# A minibinder for a ThuA-like domain

The target is a ThuA-like domain-containing protein from Actinomycetes.

Target sequence: MTRALFLSGGGRYADPWHPFPETSAEVTGILEAEGIDVHLTEDVDAALETLASGPPPELLVVNVGSPRDGGSSPGTAAAREGLRRWAHLGGGALLALHSSSTSFTDSPDWETALGGRWVRGTTMHPEYGPARILLEAPLLAGLPDFTVDDERYTRLRTAEDVLVHARHVHDGVLHPLVWSRERRMPGGSARTFYDALGHDAASYTEQVHREVLRRGGSWLLRRA

Starting binder, 88 residues: MLKLYKVFRKKPRSFKFNDKDYDLVYEFNSKSQEIWAFLNPEGKTVTTFQLNKKTGKILVSLSESEDGKIDRQAPIKESYEFDEKDVK

Predicted complex (target, then binder):
Amino acid sequence: MTRALFLSGGGRYADPWHPFPETSAEVTGILEAEGIDVHLTEDVDAALETLASGPPPELLVVNVGSPRDGGSSPGTAAAREGLRRWAHLGGGALLALHSSSTSFTDSPDWETALGGRWVRGTTMHPEYGPARILLEAPLLAGLPDFTVDDERYTRLRTAEDVLVHARHVHDGVLHPLVWSRERRMPGGSARTFYDALGHDAASYTEQVHREVLRRGGSWLLRRA
Amino acid sequence: MLKLYKVFRKKPRSFKFNDKDYDLVYEFNSKSQEIWAFLNPEGKTVTTFQLNKKTGKILVSLSESEDGKIDRQAPIKESYEFDEKDVK
């Protein structure tokens, strides 16, 4: 059974805007329905420290906020080293969600693995509400565009080599919301799937959005 | 701060204390948490309350406002936590 380590926003990685317990539970349910054994923890820095040695998890799932306490993110040298090591091992799989693109600001390896980030002062979102999501082939071929209540992240920074799977329109401009990245490394290709949706549980009531995550997970684990 | 908590908890659109105005500027409610925030007098700071519904604990945070509005990215200047059940 494939094992996933799920970092869920809690403690310094919680924030007042996101119900991480609810959104992490929805994504956990999607993964478990695919036969993935999910170990969820809110002790984000301690979990990252475990990545500094030993075998990495087959899947790393990240659904966290950005600390606002003035401390570093990740919060310890060991946690930053764990993230660095994991990002450079090769063969890793990352599913990253929503506000996680704002976090781990003291680790350049996070943006490298994620393939982009929320940029303070540049990235924004319109007011929470109905978001029309435009899907792109090939990974999501056959799925219809859909609407969910959410925050549609706008002007996210992306690496040049990401493959965008979903976008939205804001002020006449298309903006990425879902992408994948594959990094070729001596230890094997590292794969990332980022989904910028998921402000609260309402985002996961749409079955097309759940299928987006199922296909992303399948691709991450080389099942498709 | 506990003296005013019962007023903050009712989430009035605004209220006065010692001839100074407090204004509600944010609300969010879910199964796991309830969050609300007030713009403090003179409009320079915001007090945010976050109830963890599983534990019953309230986290109170103080941060700078963004031109009289909540700034989600502002660093927390002060915070403290208490059990809601301990408020009379």

All structures and changes in binding described here are computer predictions, not laboratory measurements.

## Around the target's Pro16, Trp17 and Pro19

We begin with Gln33Arg, on the binder's third strand, where the glutamine rests against the target's Pro19. The mutant is predicted to hold the target about as tightly as the starting design, which we keep. The arginine hydrogen-bonds to the backbone of the target's Asp15 and His18 and lies against Pro16, apparently an even trade for the old contact.

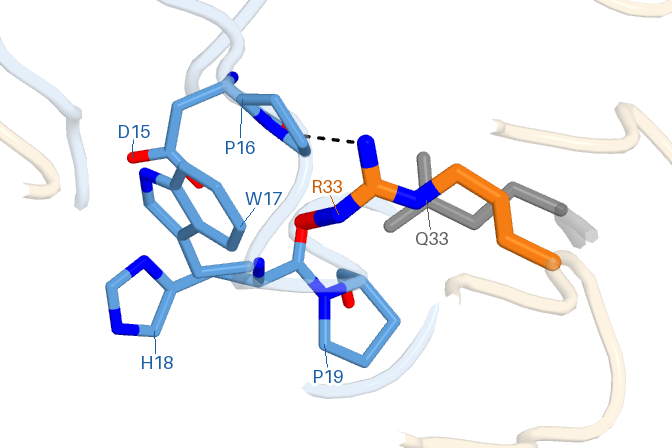
Gln33Arg beside target residues Asp15 to Pro19, with the old side chain gray, the new one orange and the target's residues blue. Only one of the repeated predictions is pictured each time, with dashes for its possible hydrogen bonds; the description keeps to bonds found in a majority of the models.

Ile70Tyr changes a binder loop residue that leans on the target's Trp17. It is a predicted loss for binding, so the isoleucine stays. The modelled placement is too uncertain to read contacts from, and we can only guess that the larger ring is hard to accommodate.

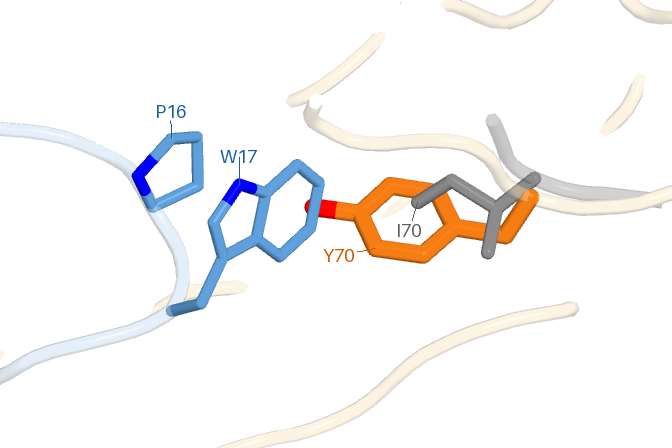
Ile70Tyr, laid onto the earlier design's pose, near the target's Pro16 and Trp17.

Ile35Val shortens a third-strand side chain that touches the target's Pro16. The modelled complex is strongly stabilized, and this becomes the best design so far. Valine keeps the contact, while the binder's Gln33 gains a hydrogen bond to the Pro16 backbone. Removing a methyl group may let the strand settle more snugly against the proline.

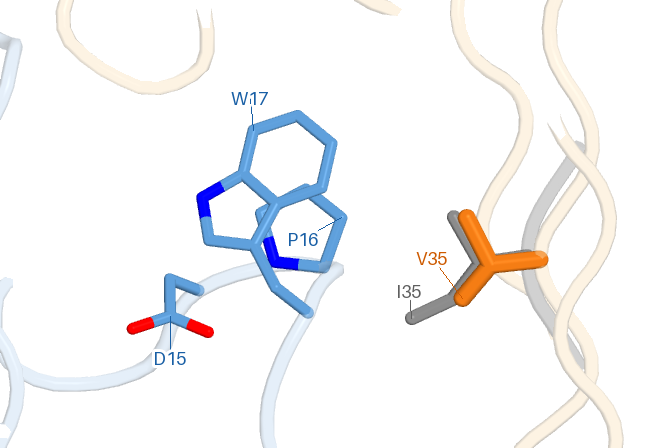
Ile35Val with the target's Asp15, Pro16 and Trp17.

On that background comes Arg72Lys. This loop arginine lies against the target's Trp17, bonds to it through the backbone, and forms a salt bridge with the target's Glu151. The computed effect is favorable, and the lysine is carried forward. It preserves all these interactions, and the binder's Thr48 now reaches Trp17 too. Perhaps the slimmer side chain fits better beside the tryptophan.

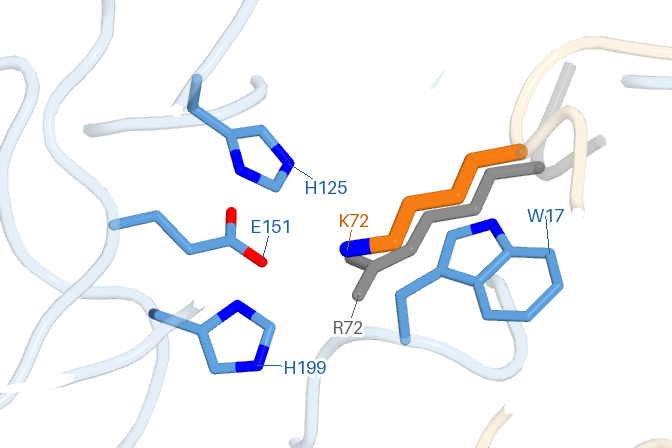
Arg72Lys among the target's Trp17, His125, Glu151 and His199.

## Facing the target's Arg120 and Tyr128

Gln73Asp alters the next loop residue, which rests on the target's Arg120 and makes a backbone hydrogen bond to it. Predicted affinity falls sharply, and the mutation is dropped. Despite its complementary charge, aspartate only grazes the target's Arg68 and Arg120, and the binder's Asp71 loses its salt bridge to Arg120. The shorter side chain may sit poorly here and unsettle the loop.

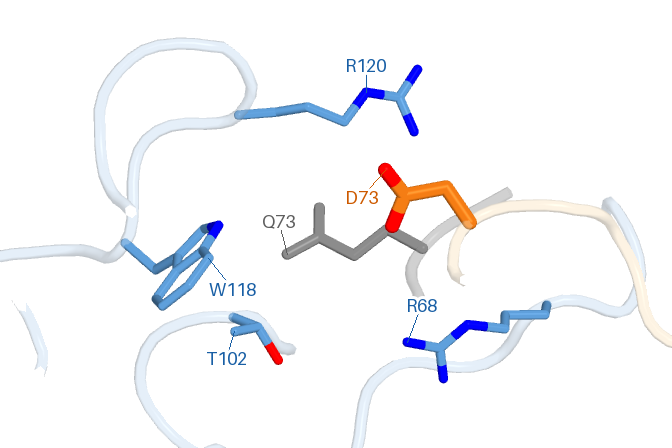
Gln73Asp with the target's Arg68, Thr102, Trp118 and Arg120.

Phe28Met replaces a second-strand ring that, in the best design so far, touches the target's Pro19, Tyr128, His199 and Asp200. The result is much poorer predicted binding, so phenylalanine remains. Methionine retains only Tyr128, and the binder shifts: its Ser30 and Lys31 let go of the target's Glu22, while its Ser30 and Ser32 bond to Asp200. A flat, rigid ring probably holds the strand in place better than a flexible chain.

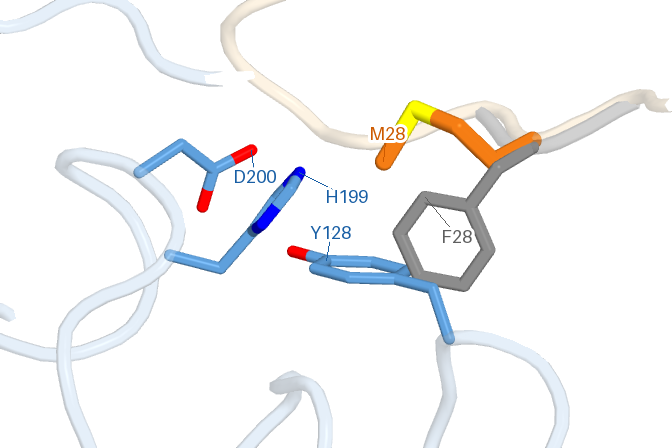
Phe28Met, with the old binder laid onto the new pose, beside the target's Tyr128, His199 and Asp200.

Asp71Pro replaces the binder loop's salt-bridge partner for the target's Arg120. This design is expected to hold on far more loosely than the best design so far and is set aside. Proline merely brushes the target's Trp17, and the binder's Phe28, Ser30 and Thr48 each lose some packing. Both the missing charge and proline's constrained backbone could contribute.

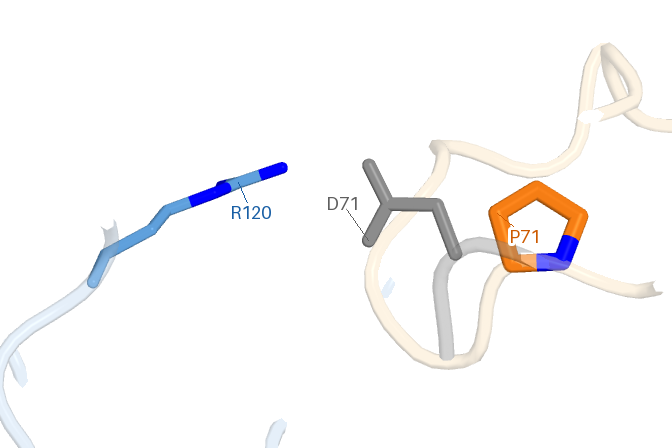
Asp71Pro and the target's Arg120.

## Beside the target's Glu22

Lys31Asn changes a loop residue whose backbone hydrogen-bonds to the target's Glu22. The mutation is predicted to be binding-neutral and is not adopted. Asparagine makes the same bond, which illustrates how a backbone contact can survive a change of side chain.

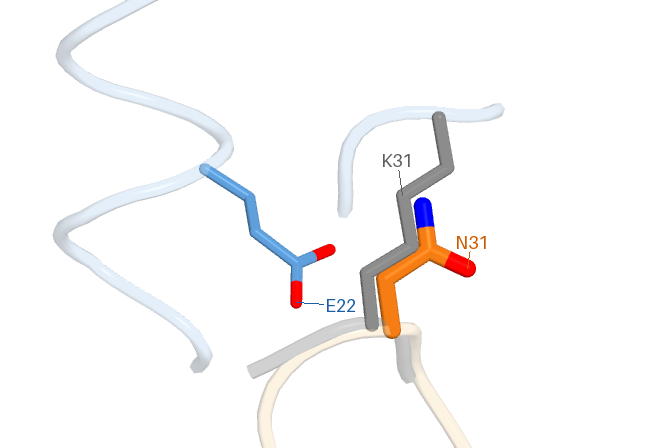
Lys31Asn next to the target's Glu22.

Ser30Val, on the second strand, replaces a serine that touches the target's Pro19 and hydrogen-bonds to Glu22. The prediction is a more stable complex, making this the best design so far. Valine packs against Pro19, Glu22 and Asp200, and the binder's Lys72 gains a backbone bond to the target's Arg68. Broader packing, perhaps helped by valine's preference for strands, seems to outweigh the lost hydrogen bond.

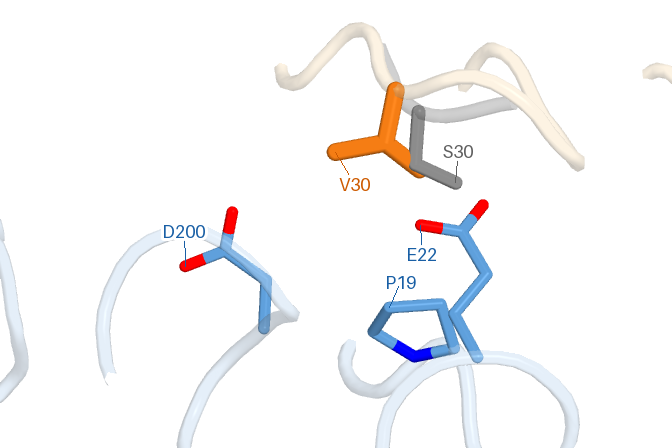
Ser30Val among the target's Pro19, Glu22 and Asp200.

## Along the target's Trp17, Arg68 and Arg120

Lys72Glu reverses the charge of the binder residue that pairs with the target's Glu151, lies on Trp17, and bonds through its backbone to Trp17 and Arg68. The computed effect is negligible, and lysine stays. Glutamate keeps the Trp17 contacts and hydrogen-bonds to the target's His125, which may offset having a like charge near Glu151. The salt bridge appears dispensable.

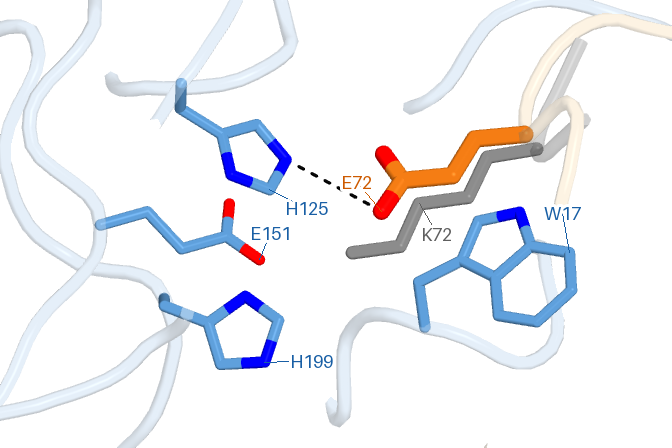
Lys72Glu among the target's Trp17, His125, Glu151 and His199.

Asp71Ser puts a small, neutral residue in place of the aspartate paired with the target's Arg120. Predicted affinity goes down, so we keep aspartate. Serine hardly touches the target, just skimming Trp17. Since serine lacks proline's backbone constraint, the losses with both suggest that the salt bridge itself matters.

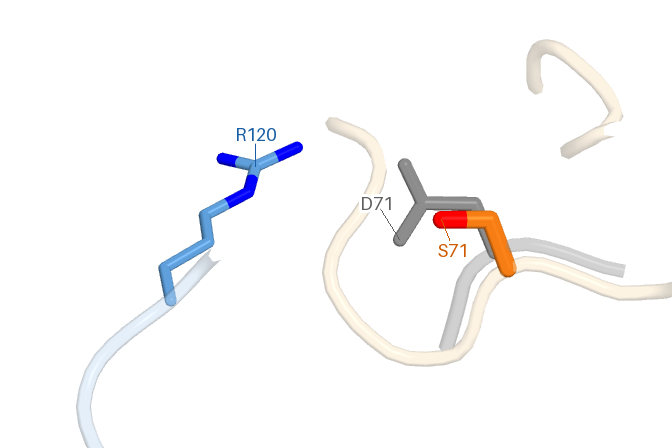
Asp71Ser and the target's Arg120.

Gln73Asp now meets the background containing Val30, where the glutamine packs against the target's Arg120. Predicted binding is much poorer, and the mutation is discarded. This time aspartate does rest on Arg120 and makes a backbone bond to it. However, the binder's Phe28 moves from the target's Tyr128 and Asp200 toward Pro19, and its Val30 loses Asp200. The cost may therefore lie in how the whole binder sits.

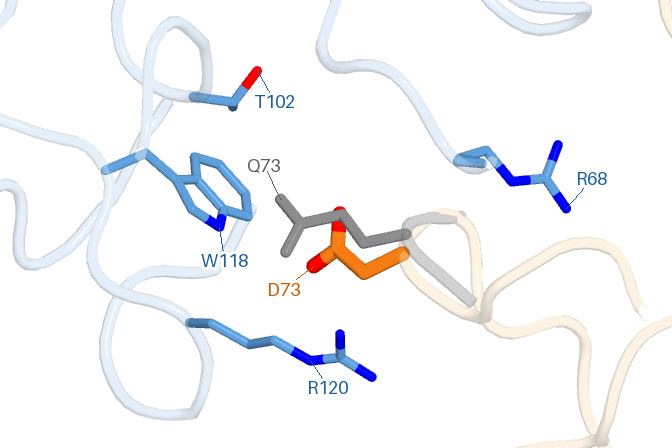
Gln73Asp in the Val30 background, with the target's Arg68, Thr102, Trp118 and Arg120.

Thr48Glu changes a fourth-strand residue touching the target's Pro16 and Trp17. The modelled grip is about as tight as that of the best design so far, which stands. Glutamate keeps Trp17 and forms a salt bridge with the target's Arg68, while the binder's Val35 also reaches Trp17. Losing the Pro16 contact may cancel these additions.

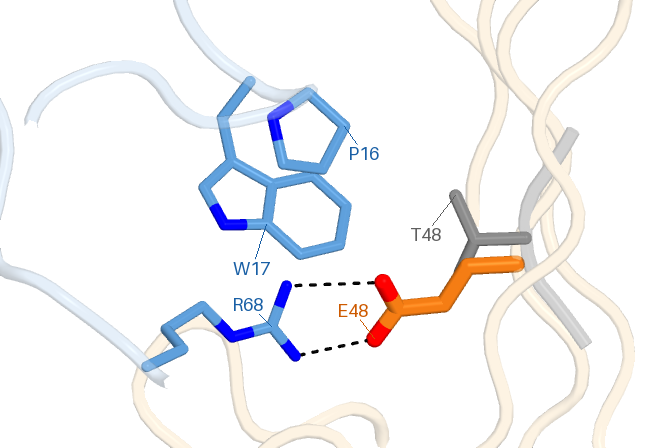
Thr48Glu with the target's Pro16, Trp17 and Arg68.

Gln73Asn keeps the amide but shortens the side chain lying on the target's Arg120. It is a predicted loss, though milder than with aspartate, and glutamine is retained. Asparagine makes a backbone bond to Arg120 but no longer packs against it. Together, the replacements suggest that glutamine's length helps and that a negative charge adds a further penalty.

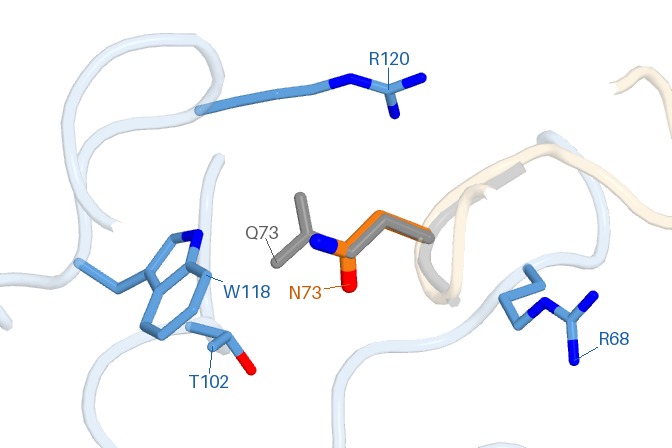
Gln73Asn with the target's Arg68, Thr102, Trp118 and Arg120.

Tyr26Leu removes a second-strand ring that rests on the target's Trp17. The change is computed to be strongly destabilizing and is not kept. Leucine still touches Trp17, but the binder's Phe28 leaves the target's Tyr128, His199 and Asp200 for Pro16 and Trp17. Tyrosine may thus help position its aromatic neighbor as well as cover the tryptophan.

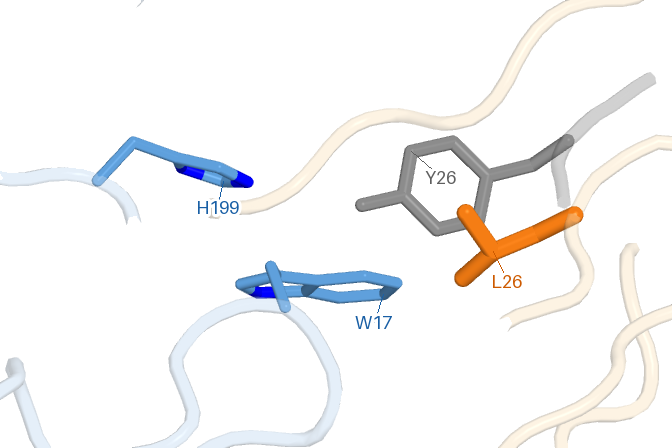
Tyr26Leu beside the target's Trp17 and His199.

Lys72Gln neutralizes the lysine that lies along the target's Trp17 and pairs with Glu151. The predicted effect is essentially nil, so lysine remains. Glutamine keeps the Trp17 contacts and hydrogen-bonds to Glu151. Elsewhere, the binder's Gln73 picks up the target's Thr102, while its Val30 loses Asp200. As with glutamate, lying along Trp17 seems more important than charge.

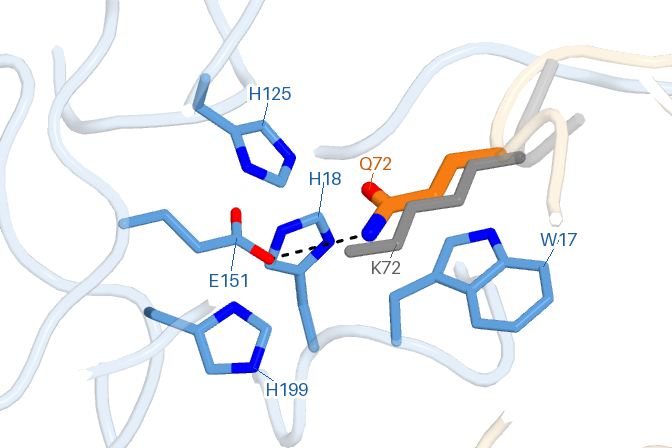
Lys72Gln among the target's Trp17, His18, His125, Glu151 and His199.

## The whole interface

The best design overall is Ser30Val + Ile35Val + Arg72Lys. It is predicted to bind far better than the starting design, and its interface is modelled with confidence.

Final sequence: MLKLYKVFRKKPRSFKFNDKDYDLVYEFNVKSQEVWAFLNPEGKTVTTFQLNKKTGKILVSLSESEDGKIDKQAPIKESYEFDEKDVK

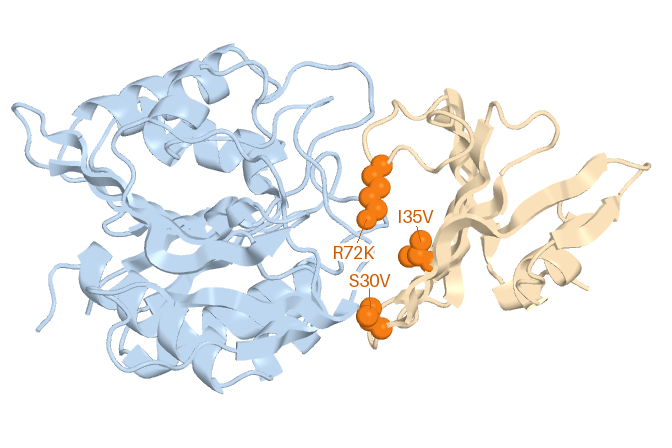
The final complex, with the target pale blue, the binder pale orange and the side chains that differ from the start as orange spheres.

The predictions favor a close fit around the target's Pro16, Trp17 and Pro19, with compact valines at binder positions 35 and 30. They also favor aromatic rings on the second strand: Tyr26 against the target's Trp17, and Phe28 against its Tyr128, His199 and Asp200.

In the binder's loop, they favor Ile70 on Trp17, and both an acidic Asp71 and a long, neutral Gln73 facing the target's Arg120. Position 72 does better with lysine than arginine, and tolerates glutamate or glutamine. Positions 31, 33 and 48 also accept the polar replacements tried. Backbone bonds from binder residues 31 and 32 to the target's Glu22, and from 72, 74 and 76 to its Arg68, round out the modelled interface.

The changes to avoid, by these predictions, are swapping either second-strand ring for a nonaromatic chain, putting tyrosine at 70, removing the acid at 71, and shortening residue 73, especially to aspartate.